# Substitutions in a minibinder against a SnoaL-like polyketide cyclase

The binder covers a surface of the SnoaL-like polyketide cyclase made of several strands, a helix and the nearby loops. The strands offer aromatic and aliphatic side chains along with exposed backbone, while the helix and loops mix hydrophobic residues with charged ones. The 89-residue minibinder meets this surface mainly with its helices 1 and 4. Every structure and binding outcome here comes from computation, not experiment.

Target sequence: MLDAEQVAQAYAGWIAHGRREFQAMMRPDLHDHVSERRGPETWDMVWGWIESSFAERRAELHGWGTLDDGRITVWVTLHGRHVGCGIPWLGDRPPSGAQIAWQQLHVFAADGEHLTDHWAVRDDLRVIEAVDAANG

Starting binder sequence: SKAVRKLYRMMQKALQDAMAGKGTKEQVEEIKKKFKEIVSEADYKAVEKLFDDLLAALDDPGVKPEELLLLYVKAMSKAQARLAKLLKN

Computed backbone of the complex, before any changes:
């Protein structure tokens, strides 16, 4: 039975270090409502973008919880230094050396054993602005 | 692009205020209005119901804070997906 602390710790380990505990919690057909993609393989691709683009990564967990309907929340910031060009929403921006703080709020549904659905809101703009300031 | 960045910051502030229990209907109404002005009609229609559900929940004292937060996340998540392409510029 998954709980919010387990999910939060697993997410933090994945986003900062590529640890696979988080992906092992997913159903094979997990629905990502942000991208409208399915399956944990999308998360391997995203990890590749993060690993190639941000060095000195550290996850800061701000909080986690379980909503009355059983959904799990995770509030986290990925800290790092912008050293590569793997992040699609940064476009053609060259490596900047910027210290970034990528704050994210995640919501998951679960069927008791595995994560089935994902929603998120991310502060991509804060990262874009840090990169632009360093390059500019 | 300036309007897109401003809208994005408004969405982040509204979400932060919602997490602190301080979200307002007026914040969300302004976000909805600017979203409609910035994105295509198709993109607006894809998110419109989520904004309207959130606004209705903000008027309903029977909606619990955690239920309201989920409605914020649903609306802002879908809206963020539509804005993400514009932030690449």
């Amino acid at each position: 039975m998954l709980d919010a602390e387990q999910v939060a710790q697993a997410y933090a380990g994945w986003i900062a270090h590529g640890r696979r505990e988080f992906q092992a919690m997913m159903r094979p057909d997990l629905h990502d409502h942000v991208s409208e993609r399915r399956g944990p393989e999308t998360w391997d691709m995203v990890w590749g973008w993060i690993e190639s683009s941000f060095a000195e990564r550290r996850a800061e967990l701000h909080g986690w919880g379980t909503l009355d309907d059983g959904r799990i929340t995770v509030w986290v910031t990925l800290h790092g230094r912008h050293v590569g060009c793997g992040i699609p929403w940064l476009g053609d921006r060259p490596p900047s050396g910027a210290q970034i703080a990528w704050q994210q709020l995640h919501v998951f549904a679960a069927d008791g054993e595995h994560l089935t659905d994902h929603w998120a809101v991310r502060d991509d703009l804060r990262v874009i602005e840090a990169v632009d300031a360093a390059n500019g | 692009s300036k309007a897109v960045r401003k809208l994005y910051r408004m969405m982040q502030k509204a979400l932060q205020d919602a997490m602190a229990g301080k979200g307002t209907k007026e914040q969300v109404e302004e976000i909805k209005k600017k979203f409609k002005e910035i994105v295509s009609e198709a993109d607006y229609k894809a998110v419109e119901k989520l904004f309207d559900d959130l606004l209705a929940a903000l008027d309903d004292p029977g909606v619990k804070p955690e239920e309201l937060l989920l409605l914020y996340v649903k609306a802002m998540s879908k809206a963020q997906a539509r804005l993400a392409k514009l932030l690449k510029n």

Each design is made from the best binder so far, called the template, and compared with it. All substitutions are in the binder.

## Design 1: Y8N

The Y8N change seems to help predicted binding greatly. On helix 1, binder Y8 hydrogen-bonds to the backbone of target R122 and D124 and rests against L125. Asparagine keeps the L125 contact and hydrogen-bonds to target D123 instead.

Nearby, binder R5 trades its contact with target L125 and salt bridge to D132 for a contact with E129, and leaves the like-charged R93. Binder R9 comes up against target R126, also a like charge. The shorter polar side chain may let helix 1 settle more comfortably. Y8N is carried forward.

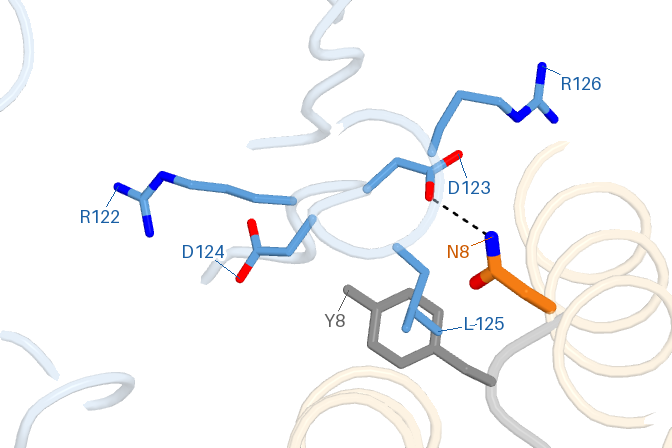
Y8N beside target R122, D123, D124, L125 and R126, with the old side chain in gray, the new one in orange and target residues in blue. Dashes in these pictures mark polar contacts in a single prediction; the description keeps to bonds found in a majority of the models.

## Design 2: K74M

With K74M, the binder is predicted to bind the target about as well as before. Binder K74, on helix 4, lies against target W119, and methionine does the same. This suggests that the contact uses lysine's long, flexible chain and can do without its charge. The template keeps K74.

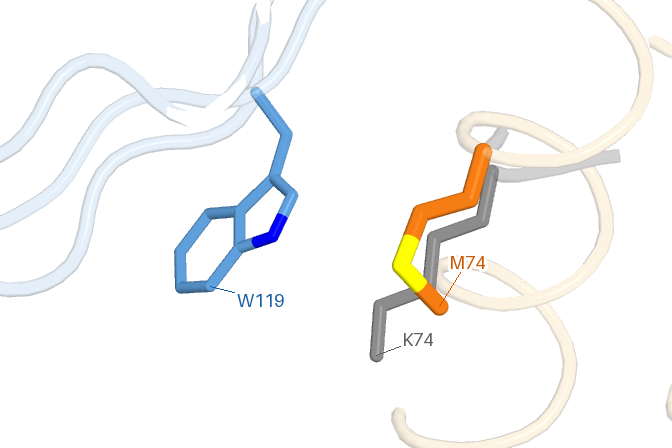
K74M beside target W119.

## Design 3: Q12R/L70W

The computed outcome of Q12R/L70W is a large loss of binding. In the template, Q12 on helix 1 contacts target D123, and L70 on helix 4 contacts target W119. The variant cannot be placed reliably on the target, so its contacts are unknown. Either larger side chain could crowd the interface, but their effects cannot be separated. Neither is kept.

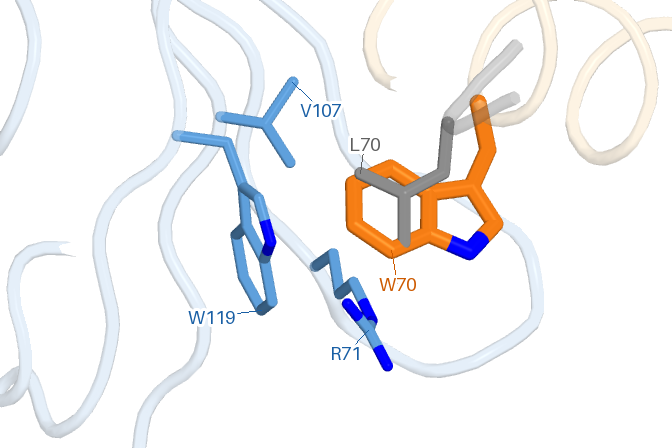
L70W with target R71, V107 and W119.

## Design 4: L70A

If we introduce L70A, we can expect much looser binding. Binder L70 supplies a hydrophobic contact with the ring of target W119, and with alanine there the model finds no dependable binding arrangement. A methyl group is probably too short to cover that surface. Leucine stays.

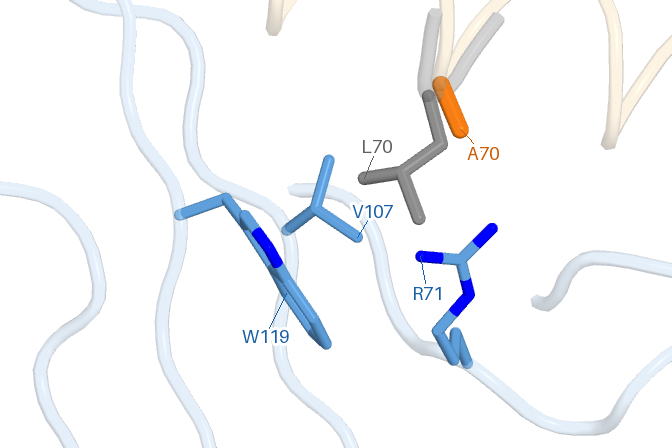
L70A with target R71, V107 and W119.

## Design 5: L69V

Under L69V, predicted affinity moves downward. Both side chains reach target L67 from helix 4. Elsewhere, binder M19 loses target W75, while binder Q16 gains a hydrogen bond to target Q103 and binder L70 meets target R71. The shorter, beta-branched valine may shift how the helices sit, although these mixed changes do not settle the cause. The template keeps L69.

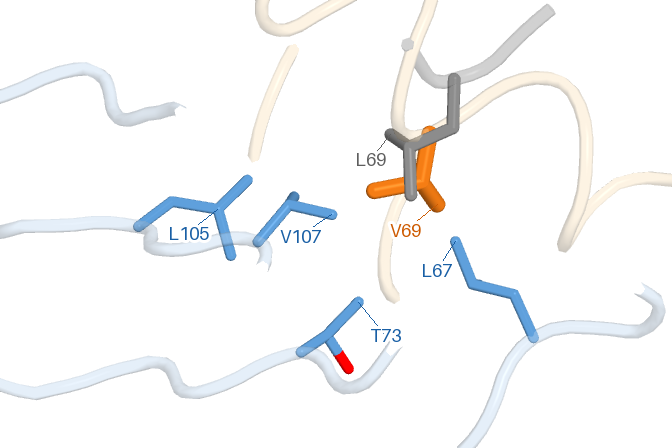
L69V with target L67, T73, L105 and V107.

## Design 6: L15V

The binder with L15V is predicted to outbind the template. Position 15, on helix 1, touches the target's strand residue V121 both before and after. The gains lie elsewhere: binder Q16 hydrogen-bonds to target Q103, and binder A84 reaches target L125. A smaller hydrophobic side chain plausibly lets both helices approach more closely while preserving the local contact. L15V joins Y8N in the template.

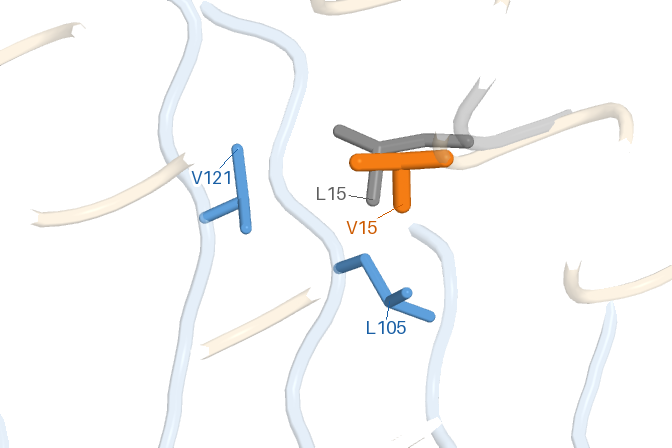
L15V beside target L105 and V121.

## Design 7: K74L

The K74L change seems to hurt modelled binding badly. Leucine still lies against target W119, and the only other difference is that binder R9 moves away from the positive charge of target R126. These contacts do not explain the loss. Since methionine is tolerated here, leucine's branched shape is a likelier cause than the missing charge. K74 stays.

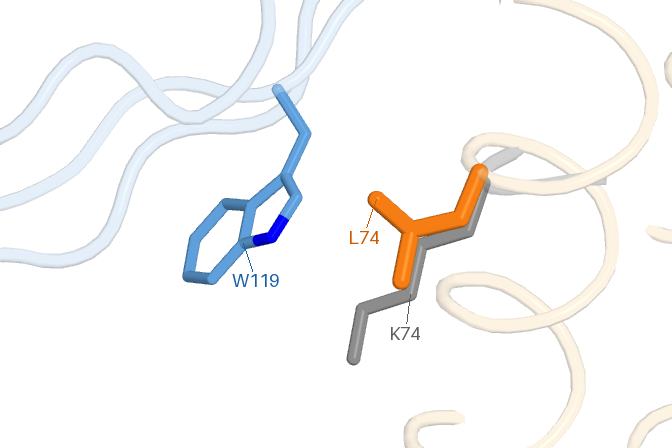
K74L beside target W119.

## Design 8: L87G

L87G makes the binder bind the target far worse in the prediction. Near the end of helix 4, binder L87 nestles against target L125 and I128 and makes a backbone hydrogen bond with R93. Glycine holds no lasting contact, and binder Q80 and A84 also lose target L125. Binder R9 again leaves the charge of target R126. Losing the hydrophobic side chain, together with glycine's weak preference for helices, probably loosens this whole end. The substitution is dropped.

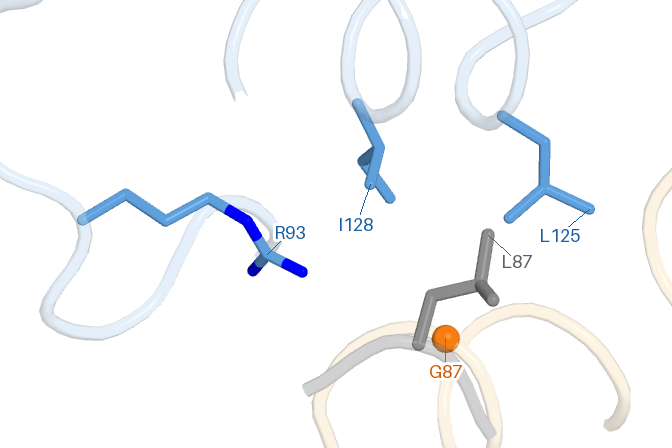
L87G with target R93, L125 and I128.

## Design 9: N89Y

The predicted outcome of N89Y is no real change in binding. N89, the binder's last residue, only grazes target R93, and tyrosine finds no consistent partner. The ring apparently has nothing to settle on, and there is little contact to lose. The template is unchanged.

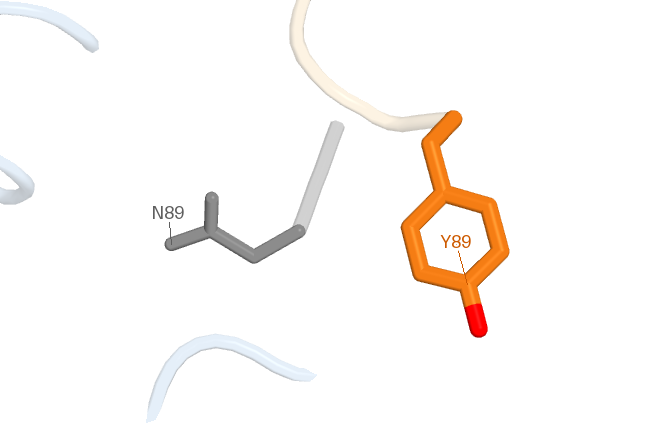
N89Y, with the old binder laid onto the new pose and no target residue near enough to draw.

## Design 10: M19W

If we introduce M19W, we can expect binding to hold steady. From helix 1, binder M19 contacts target W75 and L105. Tryptophan keeps both, extends to target G63, W64 and T73, and hydrogen-bonds to T73. Binder V15 also reaches target L105. The wider footprint brings no clear benefit, and the contacts alone do not say why. M19 is retained.

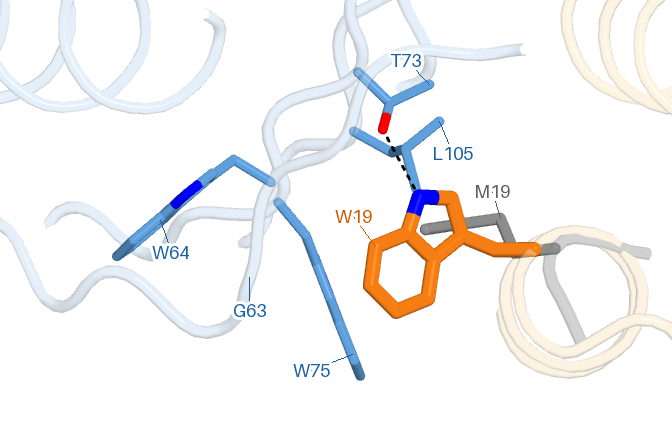
M19W with target G63, W64, T73, W75 and L105.

## Design 11: R5Y/N89R

Under R5Y/N89R, computed affinity moves upward. At binder position 5 on helix 1, tyrosine lies against target E129, as arginine does. At the binder's terminus, R89 replaces a glancing contact with a salt bridge to target D132, and it lies along target R93 despite their like charges. The salt bridge is a plausible source of the gain, but neither substitution is tested alone. Both enter the template.

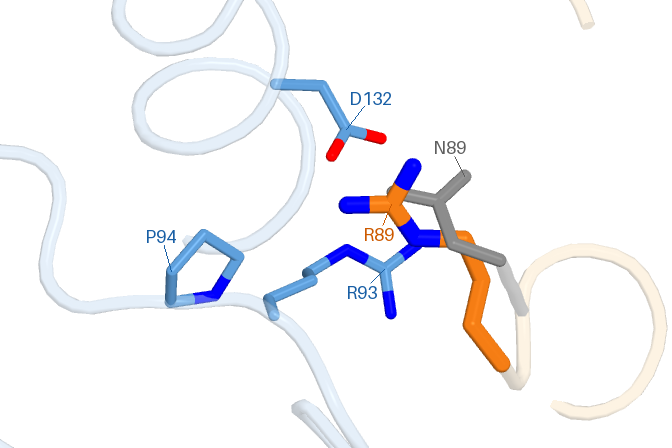
N89R with target R93, P94 and D132.

## Design 12: L87D

The binder with L87D is predicted to underperform the template by a wide margin. Leucine contacts target L125 and I128 and has its backbone hydrogen bond with R93, whereas the aspartate variant yields no trustworthy bound structure. A carboxylate would be costly to bury against those aliphatic side chains. Together with L87G, this points to a need for hydrophobic bulk here. L87 stays.

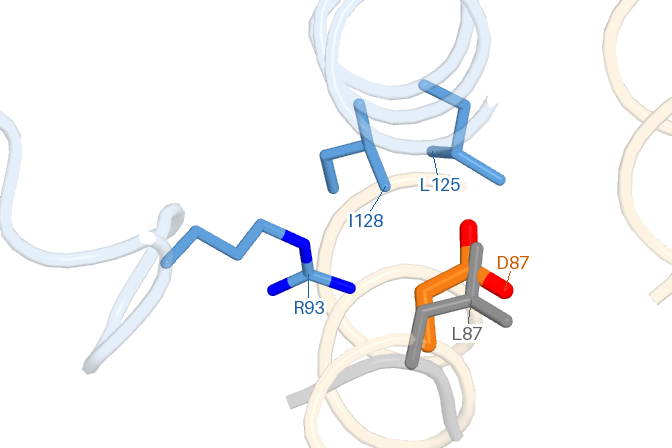
L87D, laid onto the earlier design's pose, with target R93, L125 and I128.

## Design 13: Y5F

The Y5F change seems to do little to predicted binding. Binder Y5 contacts target E129, and phenylalanine keeps that contact while adding L125 and I128. Binder R9 moves away from the charge of target R126. The tyrosine hydroxyl appears dispensable, and the added hydrophobic contact gives no evident advantage. The template keeps Y5.

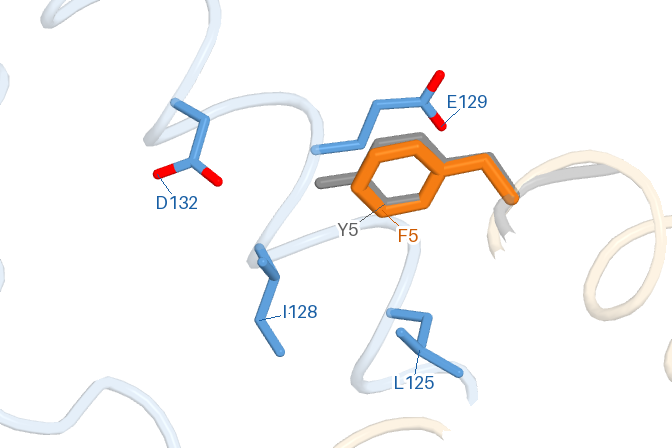
Y5F with target L125, I128, E129 and D132.

## Design 14: A84W

With A84W, the binder is expected to bind the target far worse. Binder A84, on helix 4, sits against target L125. Tryptophan keeps that contact and reaches target W89, hydrogen-bonding to its backbone. However, binder S77 loses its contact with target V121, and binder R89 loses its salt bridge to target D132. The large ring may wedge the helix away from its partners on either side. Alanine is retained.

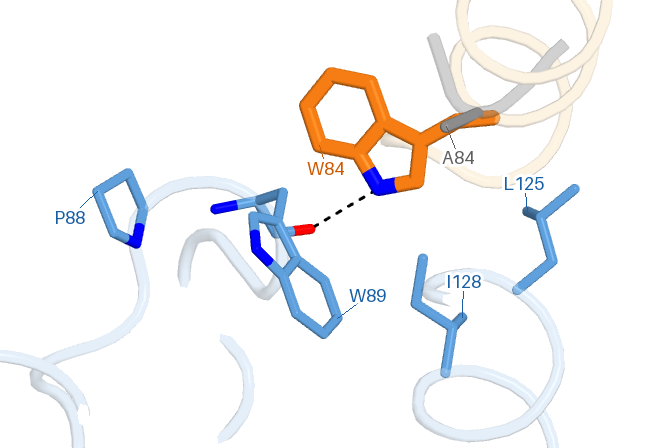
A84W with target P88, W89, L125 and I128.

## Design 15: M19L

The modelled outcome of M19L is essentially unchanged binding. Leucine covers target W75 and L105 as methionine does, and binder L70 gains a contact with target V107. With methionine, tryptophan and leucine all faring alike, this part of the strand surface seems to accept hydrophobic side chains of quite different shapes. M19 stays.

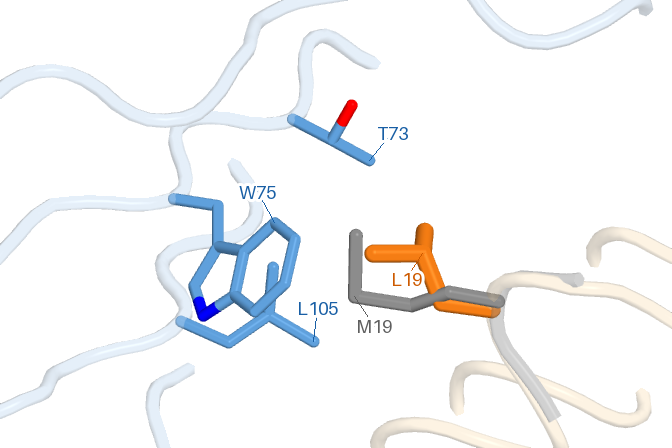
M19L with target T73, W75 and L105.

## Design 16: L69Q/R89N

If we introduce L69Q/R89N, the prediction is looser binding. Binder L69 sits against target L67, which the polar glutamine only brushes. Returning binder position 89 to asparagine removes the salt bridge to target D132 and leaves faint contacts with D92 and R93. Binder M19 loses target W75, as it does with L69V, while binder V73 gains target V121. Each substitution weakens a contact, so either or both could account for the loss. Neither is kept.

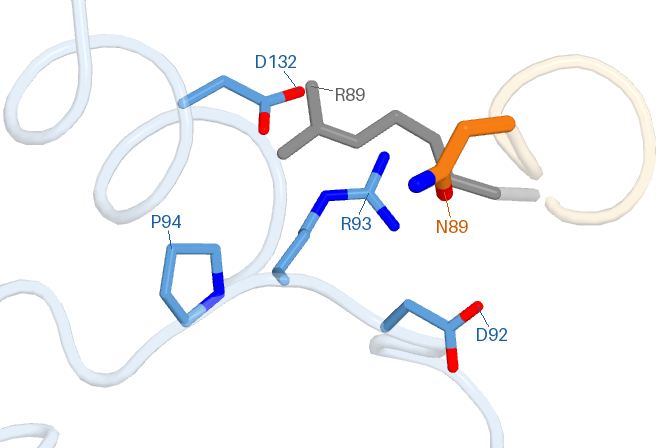
R89N with target D92, R93, P94 and D132.

## The overall best: R5Y/Y8N/L15V/N89R

Design 11 is the best of the series. It is predicted to bind far better than the starting binder, and its interface is modelled with confidence.

Final binder sequence: SKAVYKLNRMMQKAVQDAMAGKGTKEQVEEIKKKFKEIVSEADYKAVEKLFDDLLAALDDPGVKPEELLLLYVKAMSKAQARLAKLLKR

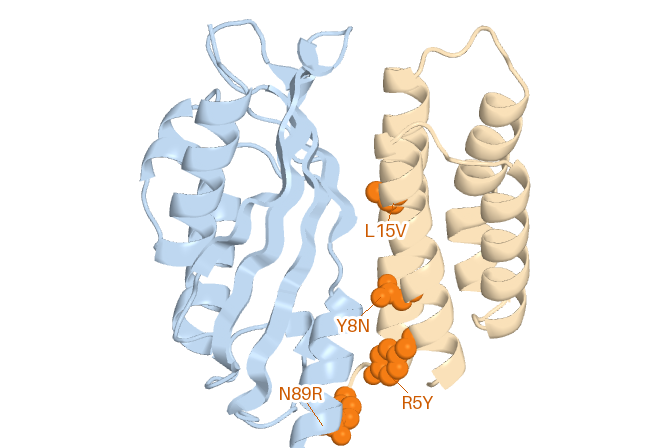
The whole final complex, with the target in pale blue, the binder in pale orange and the R5Y/Y8N/L15V/N89R side chains as orange spheres.

## What this target wants from a binder

The predictions favor hydrophobic side chains of the right size along helix 4. Binder L87 covers target L125 and I128, binder L70 meets target W119, and binder L69 meets target L67. Glycine or aspartate at 87 and alanine at 70 are very costly, and even valine at 69 is worse. Binder position 84 strongly prefers alanine to tryptophan, and position 74 accepts unbranched lysine or methionine but not leucine. Binder S77 and Q80 hydrogen-bond to the target backbone at A120 and R122, respectively, though no substitution tests their importance.

On helix 1, the predictions favor compact residues at two sites: a polar asparagine at 8, bonding to target D123, and a hydrophobic valine at 15, against target V121. Binder position 19 accepts methionine, leucine or tryptophan over target W75 and L105. An aromatic residue at binder position 5 and an arginine at 89 that reaches target D132 are favored as a pair, while Q12R/L70W is a pair to avoid. Across this surface, the predictions give no reason to add bulk merely to make more contacts.